The target is a four helix bundle protein from Glaciecola, and the binder is a 69-residue minibinder.

Target sequence: MYQYQLDSYERAVRAQNCGHDVDIIDCYVHLGLQRAQQCQTGADTRRVYFRVISTLEEAMCDHLLSAHWRQHCFRVIKRLTPLIFEILNENEYRKLIAKISSLAEYFLPTKRSQQSR

Starting binder sequence, the first baseline: MTKREKFLIVYRKAAKETDKEVDKLLKEGSKAARRKAALTMKKFLKIGYSILIAIENEEEAERKKNGNN

Every structure described here is modelled, and every verdict on binding is a prediction that rests on the modelled interface, not a measurement.

The first candidate carried p.Asp19Pro, a change in the binder's first helix, and it was predicted to be deleterious. In the baseline, Asp19 lay against the target's Arg75 and Arg79 and formed a salt bridge with Arg79. With proline there, the model no longer placed the binder reliably. Proline has no charge to offer an arginine and fits poorly inside a helix, and either could account for the loss. The baseline kept Asp19.

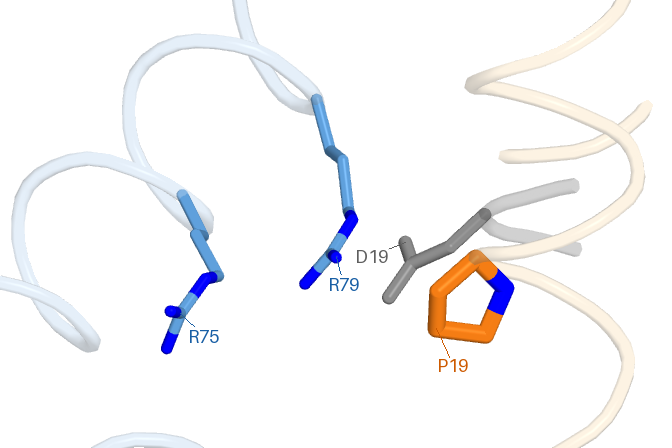
p.Asp19Pro, with the old side chain in gray, the new one in orange and the target's Arg75 and Arg79 in blue. The close-ups each come from a single predicted structure, whose polar contacts are dashed; the text counts only contacts that most of the models share.

The next candidate, p.Lys42Arg, altered the second helix and was predicted to be neutral. Lys42 rested on the target's Leu83 and paired with its Glu86, and Arg42 did both as well. Arginine and lysine are both long and positively charged, which probably explains why the exchange mattered so little. New contacts from the binder's Arg4 to Asp21 and Leu8 to Asp23 brought no clear predicted gain. The change was not carried forward.

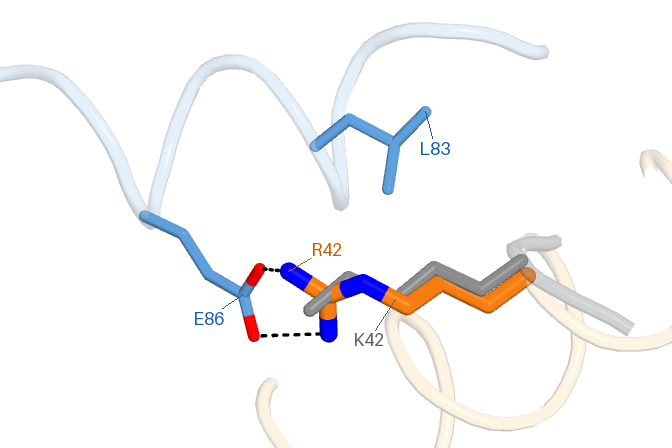
p.Lys42Arg beside the target's Leu83 and Glu86.

With p.Tyr11Arg, again in the first helix, binding was expected to be hurt badly. Tyr11 had touched the target's Asp26 and His30 and hydrogen-bonded to both. The arginine version gave no dependable placement on the target, so its contacts cannot be read. A positive charge might have been thought welcome near Asp26, but it evidently did not replace what the aromatic, polar tyrosine supplied. Tyr11 stayed.

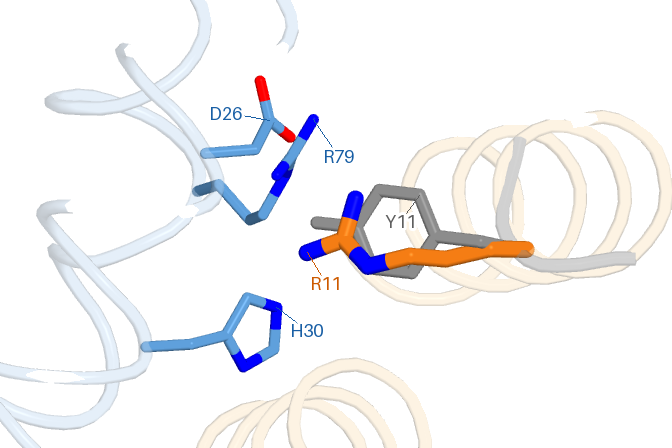
p.Tyr11Arg laid onto the earlier design's pose, near the target's Asp26, His30 and Arg79.

The candidate with p.Phe44Met, in the second helix, was predicted to be deleterious. Phe44 had sat against the target's His30 and Arg79, whereas Met44 kept only a faint touch on His30 and lost Arg79. Methionine is greasy but has no aromatic ring, and a ring is well suited to lying against histidine and arginine; that is a likely reason for the drop. The baseline held on to Phe44.

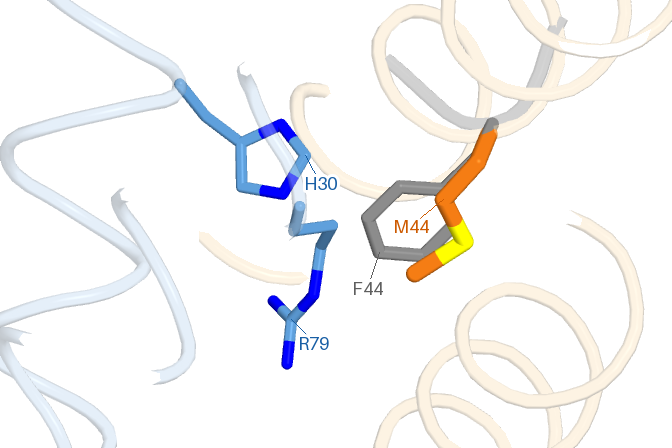
p.Phe44Met beside the target's His30 and Arg79.

Two changes arrived together in p.Leu26Trp + p.Arg34Lys, one in each helix, and the pair was predicted to be beneficial. Leu26 had met only the target's Pro82, while Trp26 reached Thr81, Pro82 and Phe85. Lys34 kept the contact with Phe85 that Arg34 had made. The broader contact of the large aromatic side chain is a plausible source of the gain, but this candidate alone cannot divide the credit. Both changes entered the baseline.

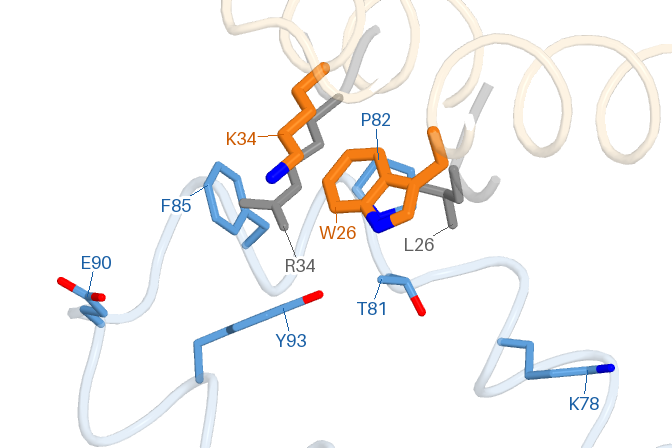
p.Leu26Trp + p.Arg34Lys, with the target's Lys78, Thr81, Pro82, Phe85, Glu90 and Tyr93.

Near the end of the contact surface on the second helix, p.Leu52Gln was predicted to be neutral. Leu52 had touched the target's Cys27 and His30; Gln52 kept Cys27 and gave up His30. An uncharged polar side chain of similar length seems to have been tolerated here, even with one contact fewer. Leu52 remained in the baseline.

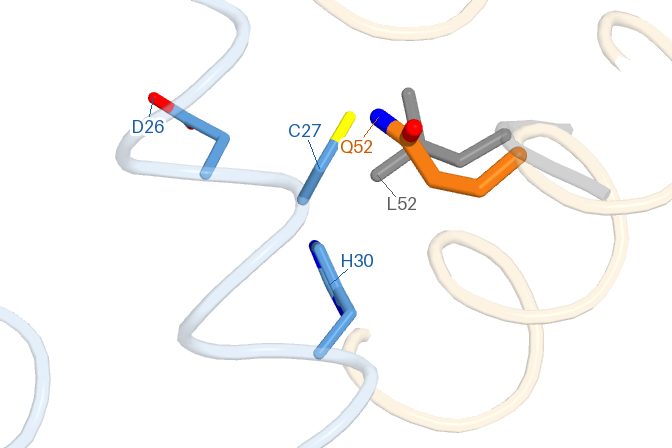
p.Leu52Gln beside the target's Asp26, Cys27 and His30.

Position 19 was varied again in p.Asp19Gln, and this time the predicted harm was large. Asp19 had been in contact with the target's Arg79 and held it in a salt bridge. Once glutamine took its place, the model lost confidence in how the binder sat. Glutamine is polar and suits a helix, so the missing negative charge is the simplest inference, and it fits the proline result too. Asp19 was retained.

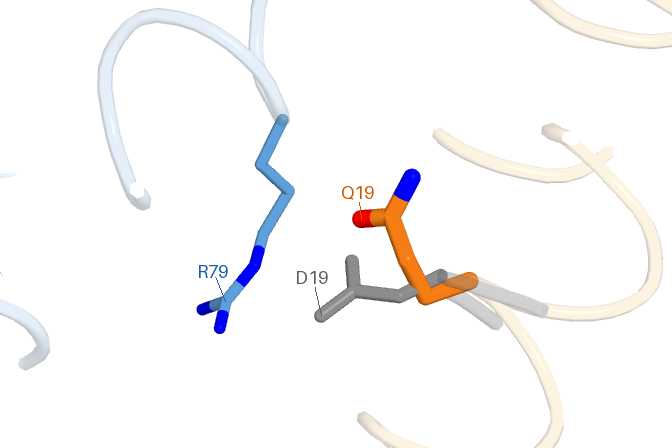
p.Asp19Gln beside the target's Arg79.

The candidate p.Trp26Leu restored the original residue at position 26 while leaving Lys34 in place, and it was expected to hurt binding. Leu26 touched Pro82 alone, giving up the target's Thr81 and Phe85. Elsewhere in the binder, the backbone hydrogen bond from Leu45 to His30, Tyr49's contact with His30 and a hydrogen bond from Glu56 to Tyr9 also vanished. This isolates tryptophan as valuable in the current baseline, probably through its size; it leaves the effect of Lys34 unknown. Trp26 stayed.

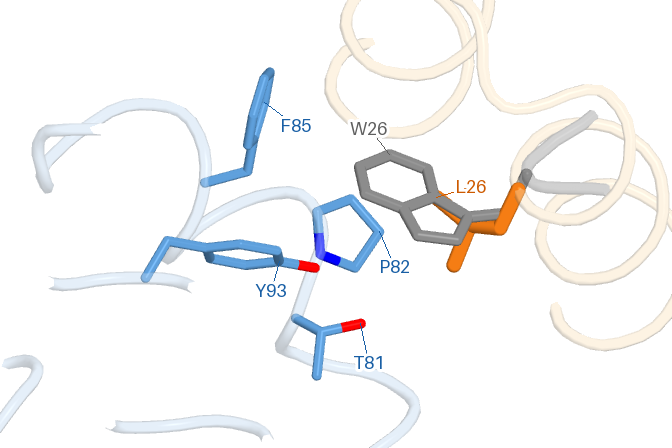
p.Trp26Leu beside the target's Thr81, Pro82, Phe85 and Tyr93.

One turn earlier on the first helix, p.Val22Leu was predicted to be beneficial. Val22 had reached only the target's Pro82; Leu22 touched both Pro82 and Arg79, and the binder's Phe44 regained contact with Arg79. The slightly longer greasy side chain probably covered more of the surface. Leu22 joined the baseline.

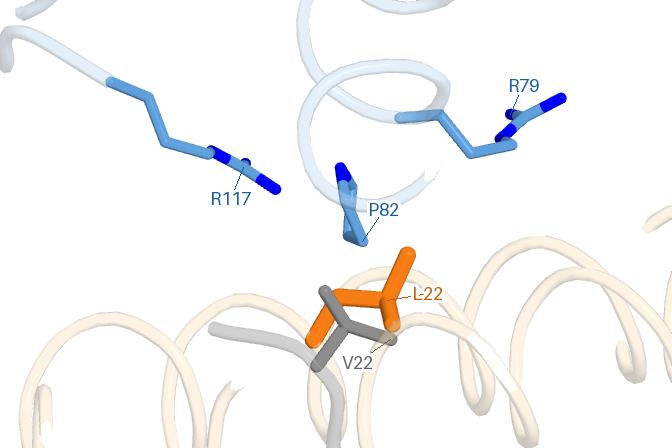
p.Val22Leu beside the target's Arg79, Pro82 and Arg117.

The second helix changed next, in p.Tyr49Met, which was predicted to be deleterious. Tyr49 had met the target's His30 and Gln34. Met49 kept both and added Leu31, yet the binder's Leu22 lost its contact with Pro82. The extra contact evidently did not make up for what tyrosine offered, perhaps its aromatic ring. Tyr49 was kept.

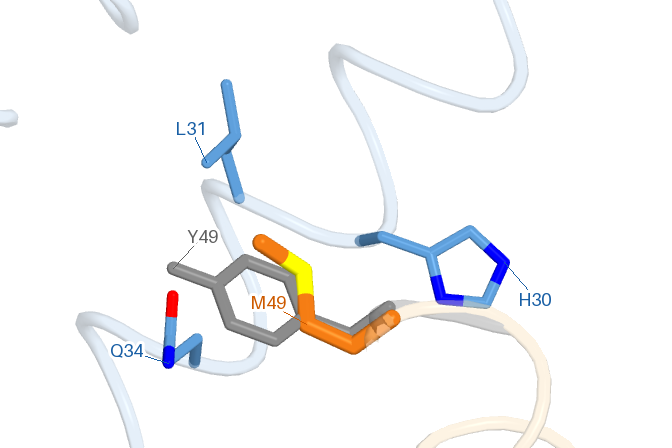
p.Tyr49Met beside the target's His30, Leu31 and Gln34.

The candidate p.Ala37Ile was expected to hurt binding severely. Ala37, in the second helix, had lain against the target's Pro82. With isoleucine, no trustworthy arrangement of the two proteins emerged. Isoleucine is much bulkier than alanine, so crowding against the target is a reasonable suspicion, though without a reliable pose it cannot be confirmed. The baseline retained Ala37.

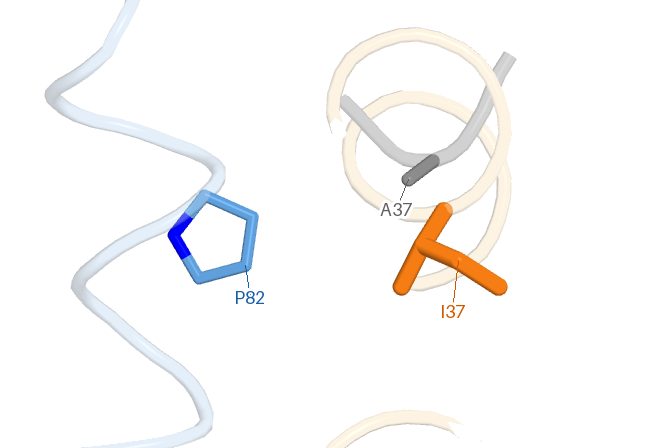
p.Ala37Ile beside the target's Pro82.

At position 52, p.Leu52Lys was predicted to be strongly deleterious. Leu52's contacts with the target's Cys27 and His30 disappeared, leaving Lys52 only a weak touch on Gln34. The whole binder moved: Asp23 and Trp26 found Lys78, and Trp26 also met Ile97, but Arg4, Leu8 and Leu22 lost their contacts with Asp21, Asp23 and Pro82. Since uncharged glutamine had been tolerated, lysine's charge is the likelier problem. Leu52 stayed.

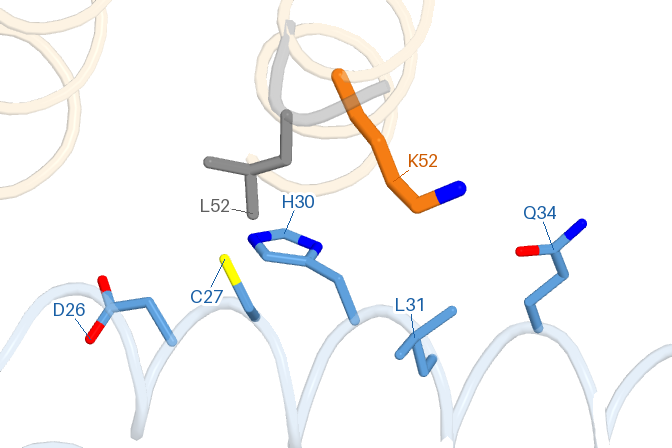
p.Leu52Lys beside the target's Asp26, Cys27, His30, Leu31 and Gln34.

The candidate p.Leu45Tyr also fell far behind the baseline in predicted binding. Leu45 had touched the target's Leu33, and its backbone had hydrogen-bonded to His30. Tyr45 met more of the target, namely Val29, His30, Leu33, Leu80 and Leu83, but the backbone bond was gone. Trp26 also left Pro82, Phe85 and Tyr93 for Lys78 and Ile97. Tyrosine's greater bulk may have pushed the binder out of its better position. Leu45 was kept.

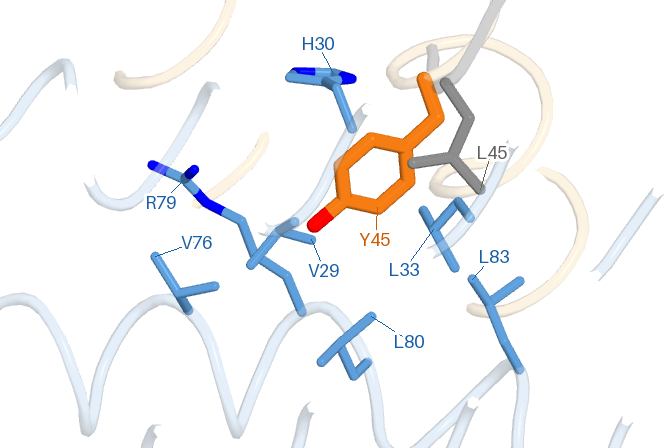
p.Leu45Tyr beside the target's Val29, His30, Leu33, Val76, Arg79, Leu80 and Leu83.

A charged residue came to position 49 in p.Tyr49Arg, which was predicted to be deleterious. Arg49 still touched the target's Gln34 but not His30. In the binder's first helix, Leu22 and Trp26 both lost Pro82, and Arg4 lost its salt bridge with Asp21. As with methionine, the aromatic ring was missing, and that remains a possible cause. The baseline did not change.

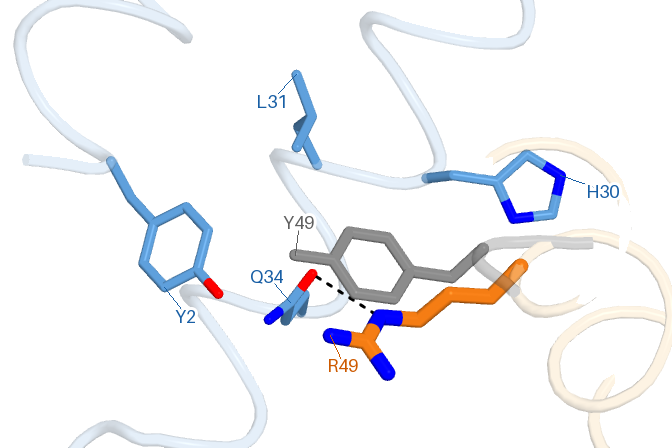
p.Tyr49Arg beside the target's Tyr2, His30, Leu31 and Gln34.

The same position carried leucine in p.Tyr49Leu, and again binding was expected to suffer. Here the contacts do not explain the result, because Leu49 met the target's His30 and Gln34 just as Tyr49 had. Leucine, like methionine and arginine, lacks an aromatic ring, so the ring is still the inference that fits all three. Tyr49 held its place.

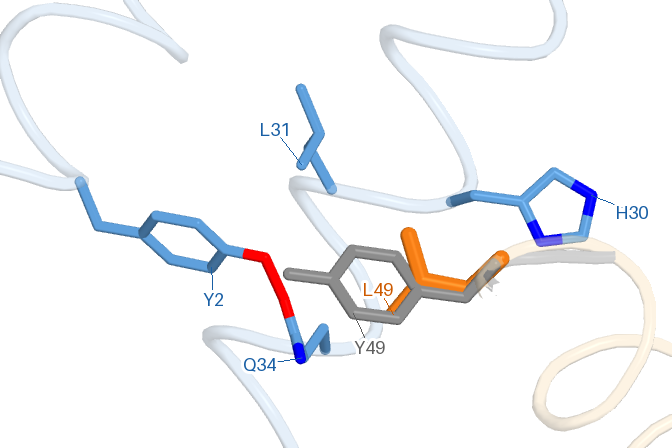
p.Tyr49Leu beside the target's Tyr2, His30, Leu31 and Gln34.

Back in the first helix, p.Leu22Tyr was predicted to be highly deleterious. Leu22 had touched the target's Arg79 and Pro82, but the tyrosine version could not be positioned with any confidence. Leucine had improved on valine, so some added size helped here; tyrosine was probably too large. Leu22 remained.

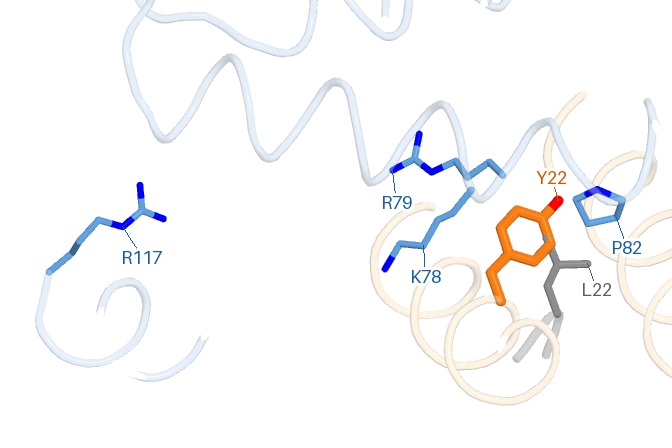
p.Leu22Tyr beside the target's Lys78, Arg79, Pro82 and Arg117.

An aromatic residue was introduced at position 52 by p.Leu52Phe, and the change was predicted to be beneficial. Phe52 kept Leu52's contacts with the target's Cys27 and His30 and added Asp26. The binder's Leu45 gained Leu83, although Trp26 lost its hydrogen bond to Tyr93 and Tyr49 its contact with His30. The wider ring probably filled this patch better than leucine had. Phe52 became part of the baseline.

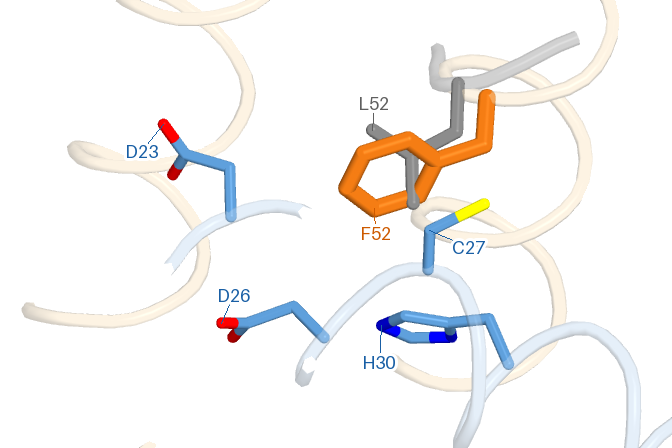
p.Leu52Phe beside the target's Asp23, Asp26, Cys27 and His30.

With p.Arg12Pro, in the first helix, predicted binding dropped sharply. Arg12 had formed salt bridges with the target's Asp21 and Asp23, and Pro12 made no lasting contact. Several neighbors shifted: Trp26 gained Tyr93 but lost Phe85, while Leu8 and Leu22 lost Asp23 and Pro82. The lost positive charge and proline's poor fit in a helix are both credible causes, and this candidate cannot separate them. Arg12 stayed.

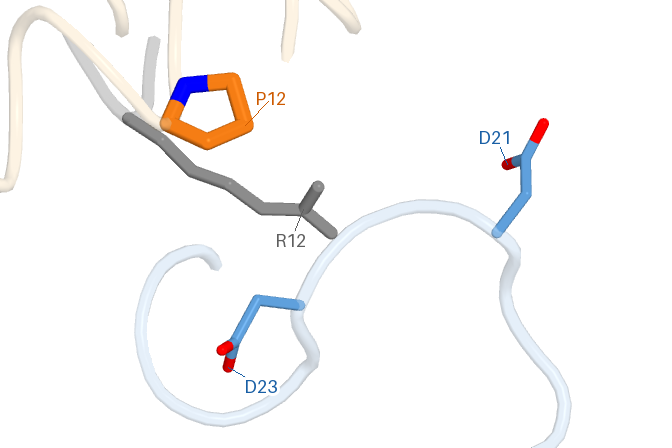
p.Arg12Pro beside the target's Asp21 and Asp23.

The candidate p.Asn66Leu, near the end of the second helix, was predicted to be neutral. Neither Asn66 nor Leu66 held any steady contact with the target, which fits the lack of effect. A new hydrogen bond from the binder's Glu56 to Gln5 made no evident difference. Asn66 was left in place.

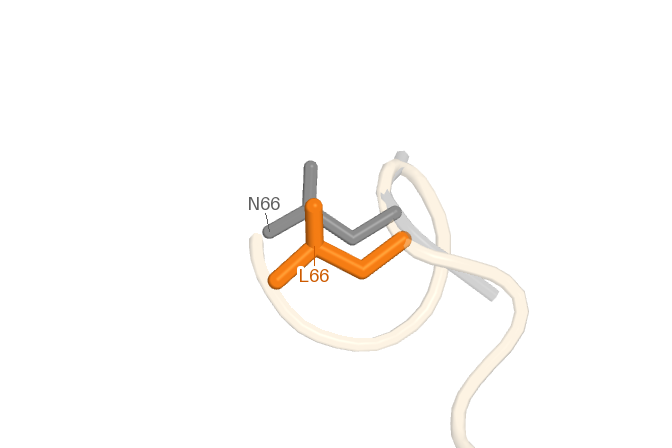
p.Asn66Leu, with no target residue close enough to be drawn.

The overall best design was therefore the baseline with p.Leu26Trp, p.Arg34Lys, p.Val22Leu and p.Leu52Phe, predicted to bind far better than the starting binder.

Final binder sequence: MTKREKFLIVYRKAAKETDKELDKLWKEGSKAAKRKAALTMKKFLKIGYSIFIAIENEEEAERKKNGNN

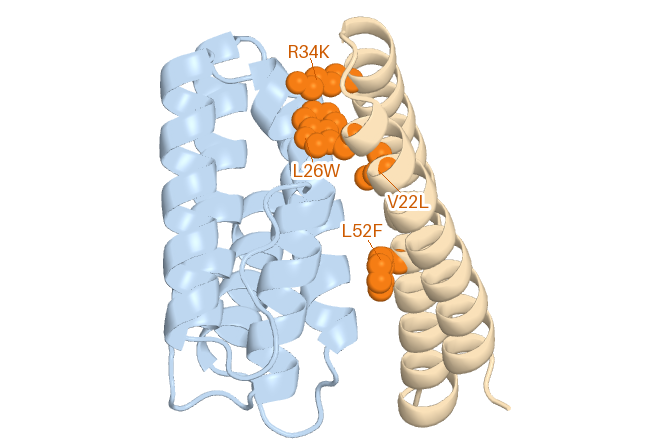
The whole final complex, with the target in pale blue, the binder in pale orange and the side chains that differ from the start as orange spheres.

For this target, the predictions favor a binder that covers the greasy surface around Pro82 and the patch around His30, and that answers the charges beside them. Near Pro82, they favor tryptophan at position 26, leucine at 22 and a small alanine at 37; tyrosine at 22 and isoleucine at 37 are to be avoided. Around His30, they favor tyrosine at 11 and 49, phenylalanine at 44 and 52, and leucine at 45. Position 52 tolerated glutamine but not lysine.

Charge should oppose charge: a negative aspartate at 19 for the target's Arg79, and a positive side chain at 42 for Glu86, where lysine and arginine served equally. Arginine at 12 suits Asp21 and Asp23, though only proline was tried against it. Proline within the first helix is best avoided. Lysine at 34 came in alongside tryptophan, so its own value is unsettled, and position 66 appears free to vary. Contacts alone are an imperfect guide, since tyrosine at 45 touched more of the target and was still predicted to bind far worse.